Q: The target is a SaV-like protein, and the binder is a nanobody. Where do they meet?

Target: MLKQTTTHRPLYEIATEIRRDWSAQKKQFPYAAPYREAMADLTHISDMYGADTAQSVVLYFLSNAASWRGDTAKRIKQELKDIVKANGYKM

Starting nanobody: QVQLQESGGGLVQPGGSLRLSCAASGFTVSSSRMSWVRQAPGEGREWVSFIFAGGGGTYYADSVKGRFTIARDNVKNTLYLLMDSLKSDDTAVYYCAKIGDRPGSEEYDYWGQGTQVTVSS

Here is the predicted structure of the unmutated complex.
């Protein structure tokens, strides 16, 4: 858990970092890509998103990103897991 | 049982337009996450566009953004891909696909047979 005035950084900032890392690796990860793009429209883990929630979008992303590897991937996946756990999701 | 049937493909000149249709049965398009995926000869599958269930957004791969539009018709229970400004790189078999209802799905559980789009001068 980071010491900040907010509960987590905005999901759209995380999505930007994911996009940059995939570009740097020259990989597309087609099953996770839609959920990365959806996170770019979201700010907080508690946001609603049509018939889904921001939490659902993050969980869909994590479930579909198993092949995304590397130091950035490890850090961001852990960050997203921490965010959903803080929002009440049991891991 | 879930069934998906694509149609609307064909031969078109560069700069042209097509509308692909995906007639769905066995589920409600408006309450499902659905995708268009394409595969060119000798290449892997490429995600093209995605639509979230009711009220969620639509998303596009960078290669088609600004040229393609995903839409649905709830009355006809049909998903569409409206393709404008077509390029030779868009030549592929286009598939409509649906995410299953099970948690943790990594791939689309249901696919249509595909429809061929050929863009040639």
């Amino acid at each position: 858990m980071l010491k900040q005035t907010t509960t987590h950084r905005p999901l759209y900032e995380i999505a930007t970092e994911i996009r940059r890392d995939w570009s740097a690796q020259k990989k597309q990860f087609p099953y996770a890509a839609p959920y990365r793009e959806a996170m770019a429209d979201l700010t907080h883990i508690s946001d609603m998103y049509g018939a889904d929630t921001a939490q659902s979008v993050v969980l869909y992303f994590l479930s579909n990103a198993a092949s995304w590897r590397g130091d950035t991937a490890k850090r961001i996946k852990q960050e997203l897991k921490d965010i959903v756990k803080a929002n009440g999701y049991k891991m | 049982q879930v069934q998906l049937q694509e149609s609307g493909g064909g031969l078109v000149q560069p700069g042209g337009s097509l509308r692909l249709s995906c007639a769905a049965s066995g589920f409600t398009v408006s309450s499902s996450r659905m995708s268009w995926v394409r595969q060119a000869p000798g290449e892997g599958r490429e995600w093209v566009s995605f639509i979230f269930a009711g009220g969620g957004g639509t998303y596009y791969a960078d290669s088609v953004k600004g040229r393609f539009t995903i839409a649905r018709d709830n009355v006809k229970n049909t998903l569409y891909l409206l393709m404008d400004s077509l390029k030779s790189d868009d030549t592929a078999v286009y598939y409509c696909a649906k995410i299953g209802d099970r948690p943790g799905s990594e791939e689309y559980d249901y696919w249509g047979q595909g429809t061929q789009v050929t863009v040639s001068s």

A: On a patch of helices and loops. The nanobody's CDR2 covers target P34, Y35, A38 and Y49, CDR1 reaches target Y60, and CDR3 meets target Y31 and N64. Numbering is sequential along each chain, not by an antibody scheme. All structures and binding outcomes here are computer predictions, not measurements.

Q: What does R33H/G104Y/E107P do?

A: It brings a large predicted gain and becomes the current lead. H33 keeps arginine's hydrogen bond to target Y35 and packing against Y60, adding a bond to target D52. Where glycine grazed target S63, Y104 lies against target L59, L62 and S63. P107 gives up glutamate's contact with target Y31, while binder residues 99 to 101 engage target Y60. The extra buried surface may help, but no single change can take the credit.

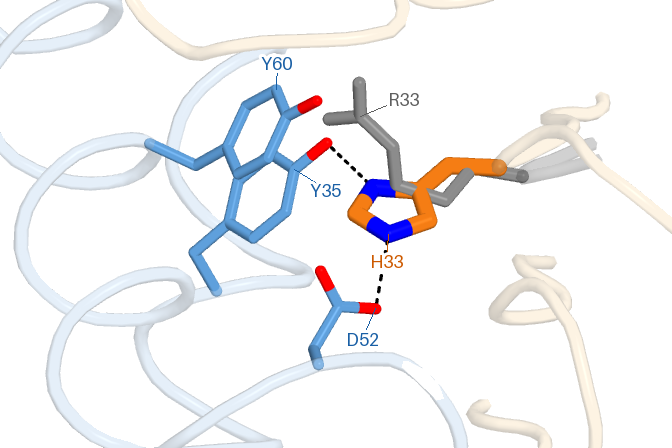
R33H beside target Y35, D52 and Y60, with the old side chain gray, the new one orange and target residues blue. Throughout, dashed lines are the polar contacts of just the one model drawn; the discussion ignores those that don't recur across predictions.

Q: And G100F on that lead?

A: Predicted binding is about the same, so the lead stays. Like glycine, phenylalanine bonds to target Y60 through its backbone, and the ring finds no partner.

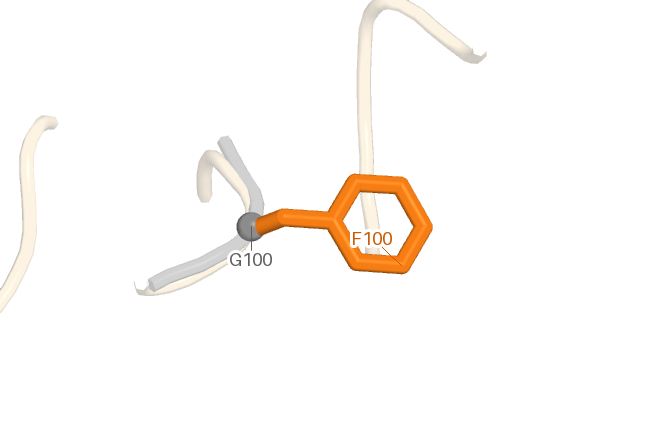
G100F, with no target residue close enough to draw.

Q: What about F50M, in CDR2?

A: It comes out far behind in the prediction. Methionine still touches target P34 and Y35, but binder H33 loses its bond to Y35. A flexible chain may fit these two rings less well than phenylalanine does.

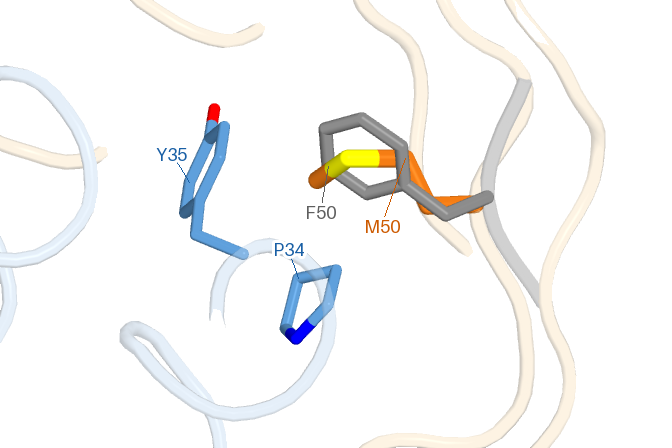
F50M beside target P34 and Y35.

Q: How does Y59N fare, also in CDR2?

A: The prediction is level, and the change is not kept. Tyrosine lies across target E37, A38, D41 and Y49, hydrogen bonding to the last two. The shorter asparagine retains E37 and bonds to the backbone of target P34, which may offset the losses, including two backbone bonds from binder G54 and G57.

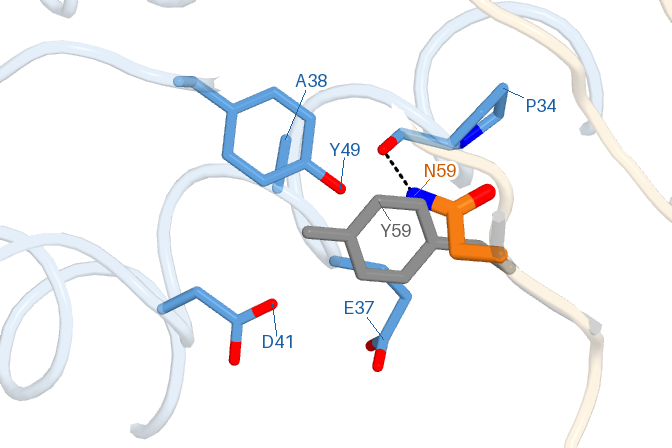
Y59N with target P34, E37, A38, D41 and Y49.

Q: What if D101R reverses a charge in CDR3?

A: Predicted binding is weaker. The backbone bond to target Y60 survives, but binder H33 loses its bonds to target Y35 and D52, and binder I99 leaves Y60. The long, positive side chain may unsettle its neighbours.

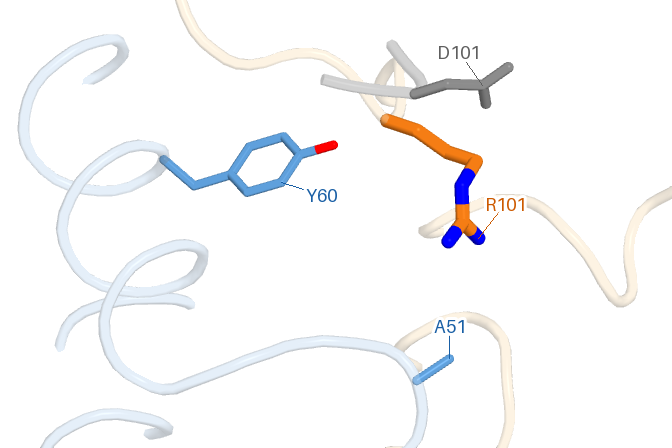
D101R near target A51 and Y60.

Q: And G56V in the CDR2 loop?

A: That is a predicted loss. Valine rests against target Y49 and G50, which glycine only brushed, but the backbone bonds from binder G54 to target A51 and binder G57 to target Y49 disappear. Glycine may permit a turn that branched valine resists.

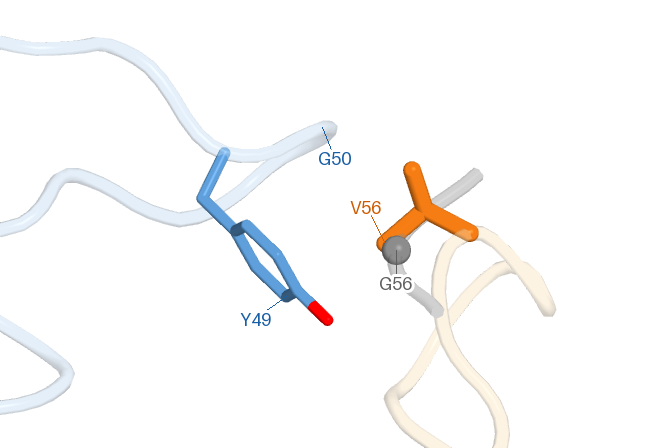
G56V beside target Y49 and G50.

Q: What does G100T give?

A: No real predicted difference, so the lead holds. Threonine makes the same backbone bond to target Y60 and adds no contact of its own. Elsewhere, the binder gains packing around target P34 but loses hydrogen bonds to target Y31 and Y35.

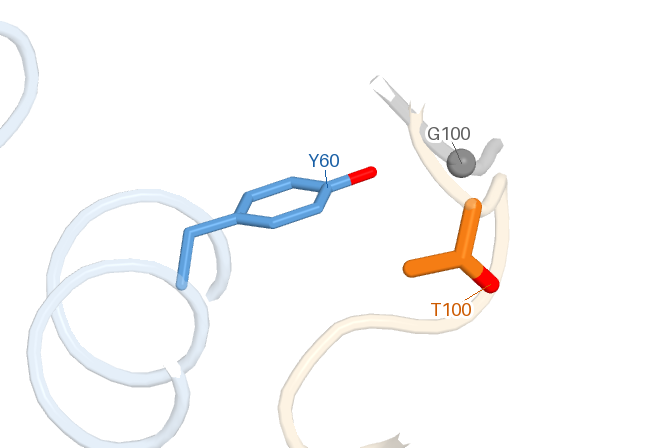
G100T near target Y60.

Q: Next door, I99P?

A: This variant falls behind in the prediction. Proline touches target Y60 as isoleucine did, yet binder H33 and R45 lose their bonds to target Y35 and Y31. G100T loses those too without a penalty, so the contacts leave this result unexplained.

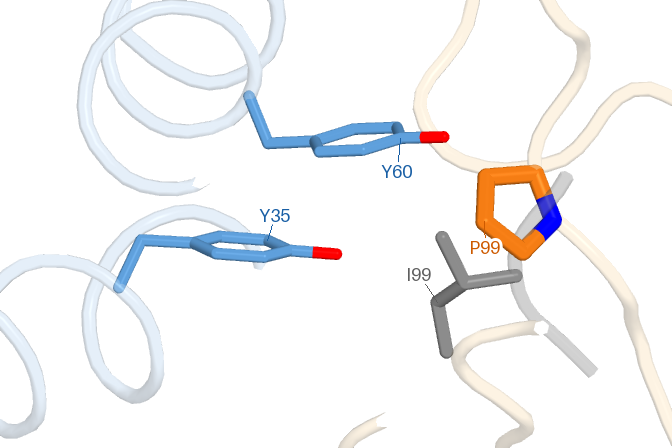
I99P with target Y35 and Y60.

Q: How about G54F/G57V/R102Y?

A: Together they weaken predicted binding. The old residues made backbone bonds to target A51, Y49 and Y60, respectively. All three bonds go, and the replacements make little or no contact. Bulk may distort the CDR2 turn, though the CDR3 change could also be responsible.

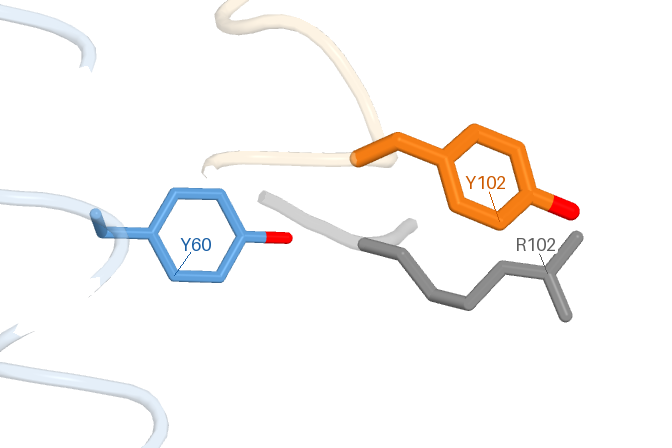
R102Y near target Y60.

Q: And Y59Q/G100Y/D101T?

A: It roughly ties with the lead in the prediction and is not carried forward. Glutamine preserves tyrosine's bonds to target D41 and Y49. Y100 reaches target P30, Y31, P34, Y35 and N64, and the backbone at binder position 101 switches from target Y60 to N64. Lost hydrogen bonds from binder H33, R45 and G54 may cancel these additions.

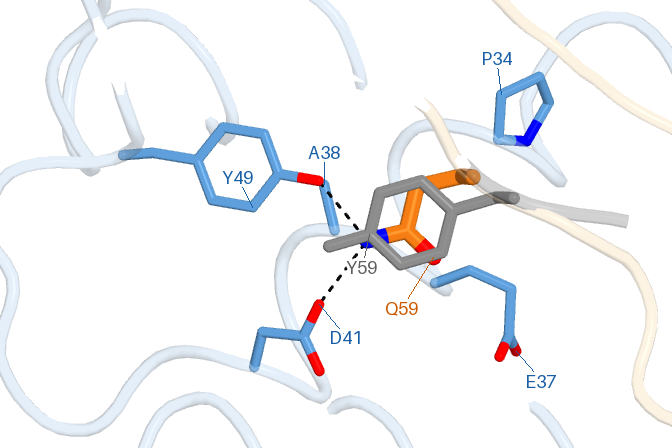
Y59Q with target P34, E37, A38, D41 and Y49.

Q: What happens when F50Y adds a hydroxyl?

A: A large predicted loss follows. The ring still sits against target P34 and Y35 and now hydrogen bonds to Y35, while binder H33 loses its own bond there. The site may have too little room for the longer side chain, despite the new bond.

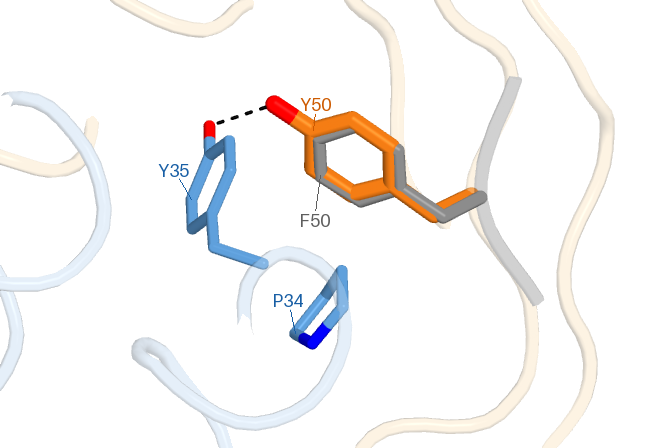
F50Y beside target P34 and Y35.

Q: And D101E, which keeps the charge?

A: Predicted binding weakens. The backbone bond to target Y60 gives way to a glancing contact, and binder R45 loses its bond to target Y31. Since arginine also falls behind, length may matter more here than charge.

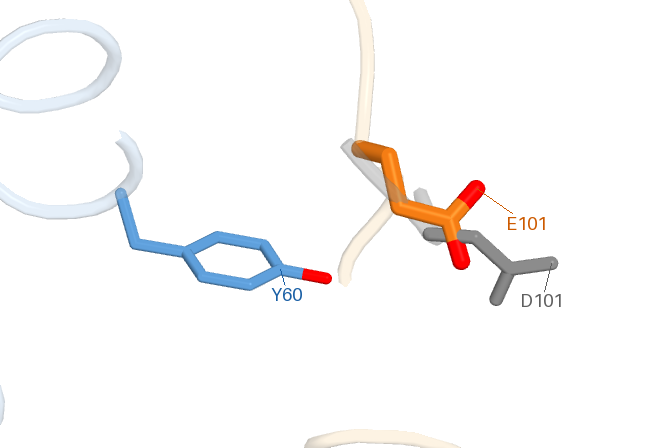
D101E near target Y60, with the old binder laid onto the new pose.

Q: What does F50T do?

A: It comes out ahead in the prediction and is now the current lead. Threonine keeps phenylalanine's contact with target P34 but not Y35. Binder F52 settles against P34, and binder P107 against target Y31. A compact residue may let its neighbours fit better. Binder H33 loses its bond to target Y35 here too, so that loss alone cannot explain the methionine and tyrosine results.

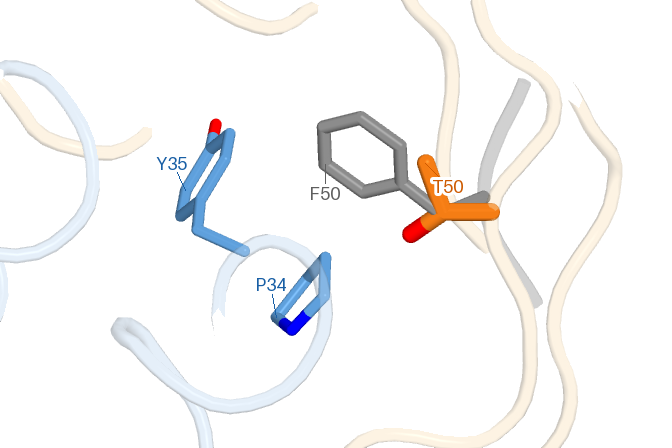
F50T beside target P34 and Y35.

Q: With T50 in place, what about Y59L?

A: Predicted binding is much weaker. Leucine touches target P34, A38 and Y49 but cannot make tyrosine's hydrogen bonds to D41 and Y49, and binder F52 loses some packing. Given the tolerance for asparagine in the earlier lead, this acidic patch seems to prefer a side chain able to hydrogen bond.

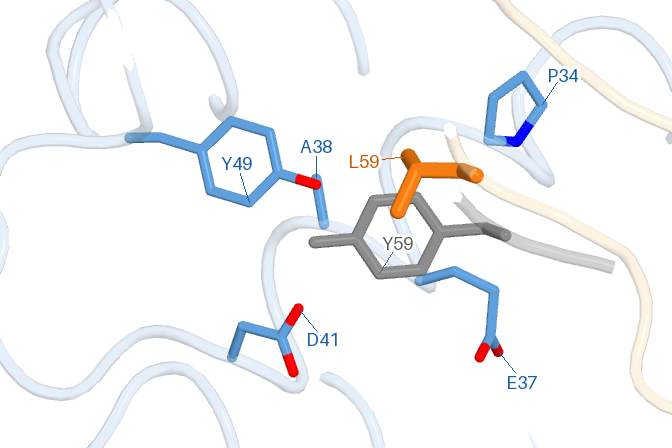
Y59L with target P34, E37, A38, D41 and Y49.

Q: And G100A?

A: It yields a predicted gain and takes over as the current lead. The backbone bond to target Y60 remains, and no contact change explains the result. A methyl group might steady the loop without the bulk of phenylalanine or threonine, though those were compared on an earlier lead.

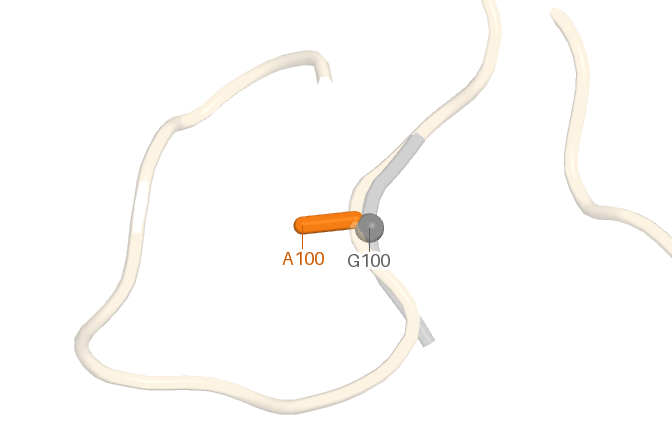
G100A, with no target residue near enough to draw.

Q: Further along CDR3, how does Y108I do?

A: The predicted loss is large. Isoleucine still meets target Y31, but binder I99 loses contact with target Y60. Tyrosine's flat ring may suit the aromatic Y31 better and help support the loop.

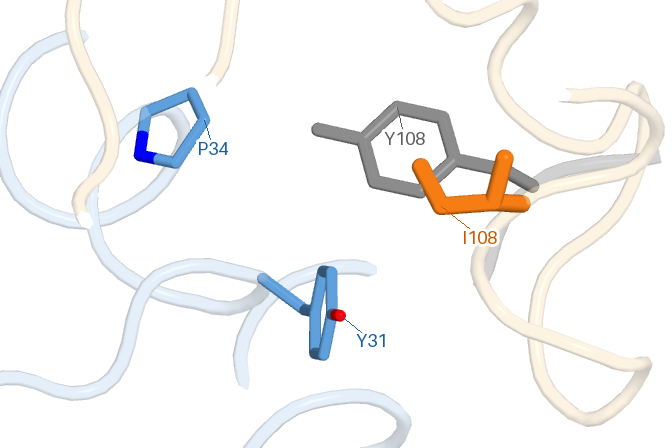
Y108I near target Y31 and P34.

Q: What about G56Y/G57F/Y59Q?

A: The variant lands far behind in the prediction. Y56 finds no stable contact, F57 trades a backbone bond to target Y49 for packing against target Y49 and G50, and binder G54 loses its bond to target A51. Q59 keeps the bonds to target D41 and Y49. That makes the glycine replacements likelier causes, though neither is isolated.

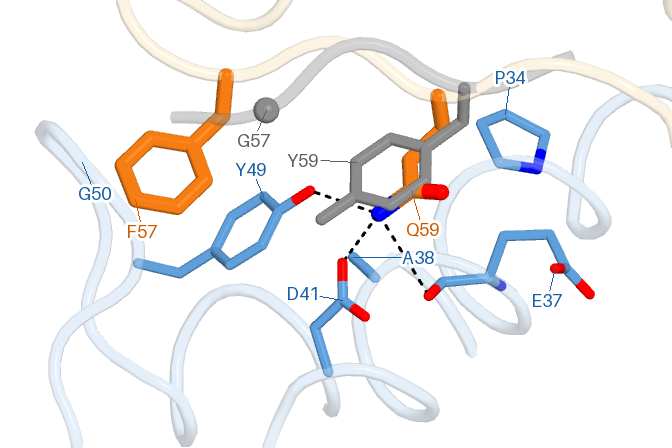
Y59Q and G57F with target P34, E37, A38, D41, Y49 and G50.

Q: Which design is best overall?

A: R33H/F50T/G100A/G104Y/E107P, with much stronger predicted binding than the start and a confidently modelled interface.

Its sequence: QVQLQESGGGLVQPGGSLRLSCAASGFTVSSSHMSWVRQAPGEGREWVSTIFAGGGGTYYADSVKGRFTIARDNVKNTLYLLMDSLKSDDTAVYYCAKIADRPYSEPYDYWGQGTQVTVSS

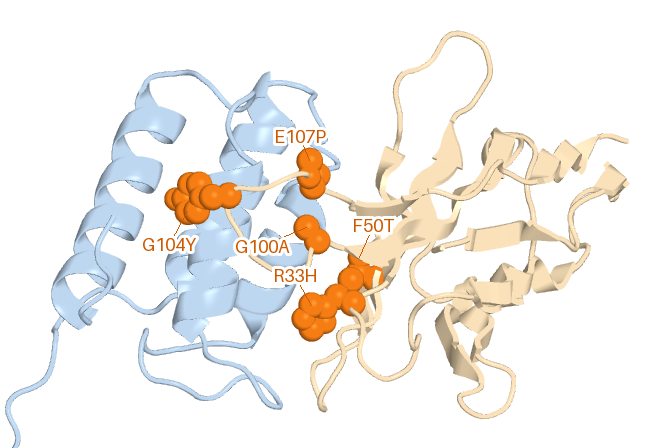
The final complex, with the target pale blue, the binder pale orange and side chains that differ from the start as orange spheres.

Q: So what does this target want from a binder?

A: The predictions favor ring-rich packing, with binder W47 and F52 around target P34, and binder P107, Y108 and W111 around target Y31. They favor compact threonine at binder position 50 and a hydrogen-bonding side chain at 59, where tyrosine reaches target D41 and Y49.

In CDR3, they favor I99 against target Y60, small A100 and short D101, with the backbone of residues 100 to 102 bonding to that same tyrosine. Binder Y104 rests on target S63, although it, H33 and P107 are supported only as a group.

They disfavor methionine or tyrosine at binder position 50, leucine at 59, proline at 99, long charged side chains at 101 and isoleucine at 108. They also favor leaving binder G54, G56 and G57 alone, since every variant adding bulk there loses backbone bonds to target Y49 and A51.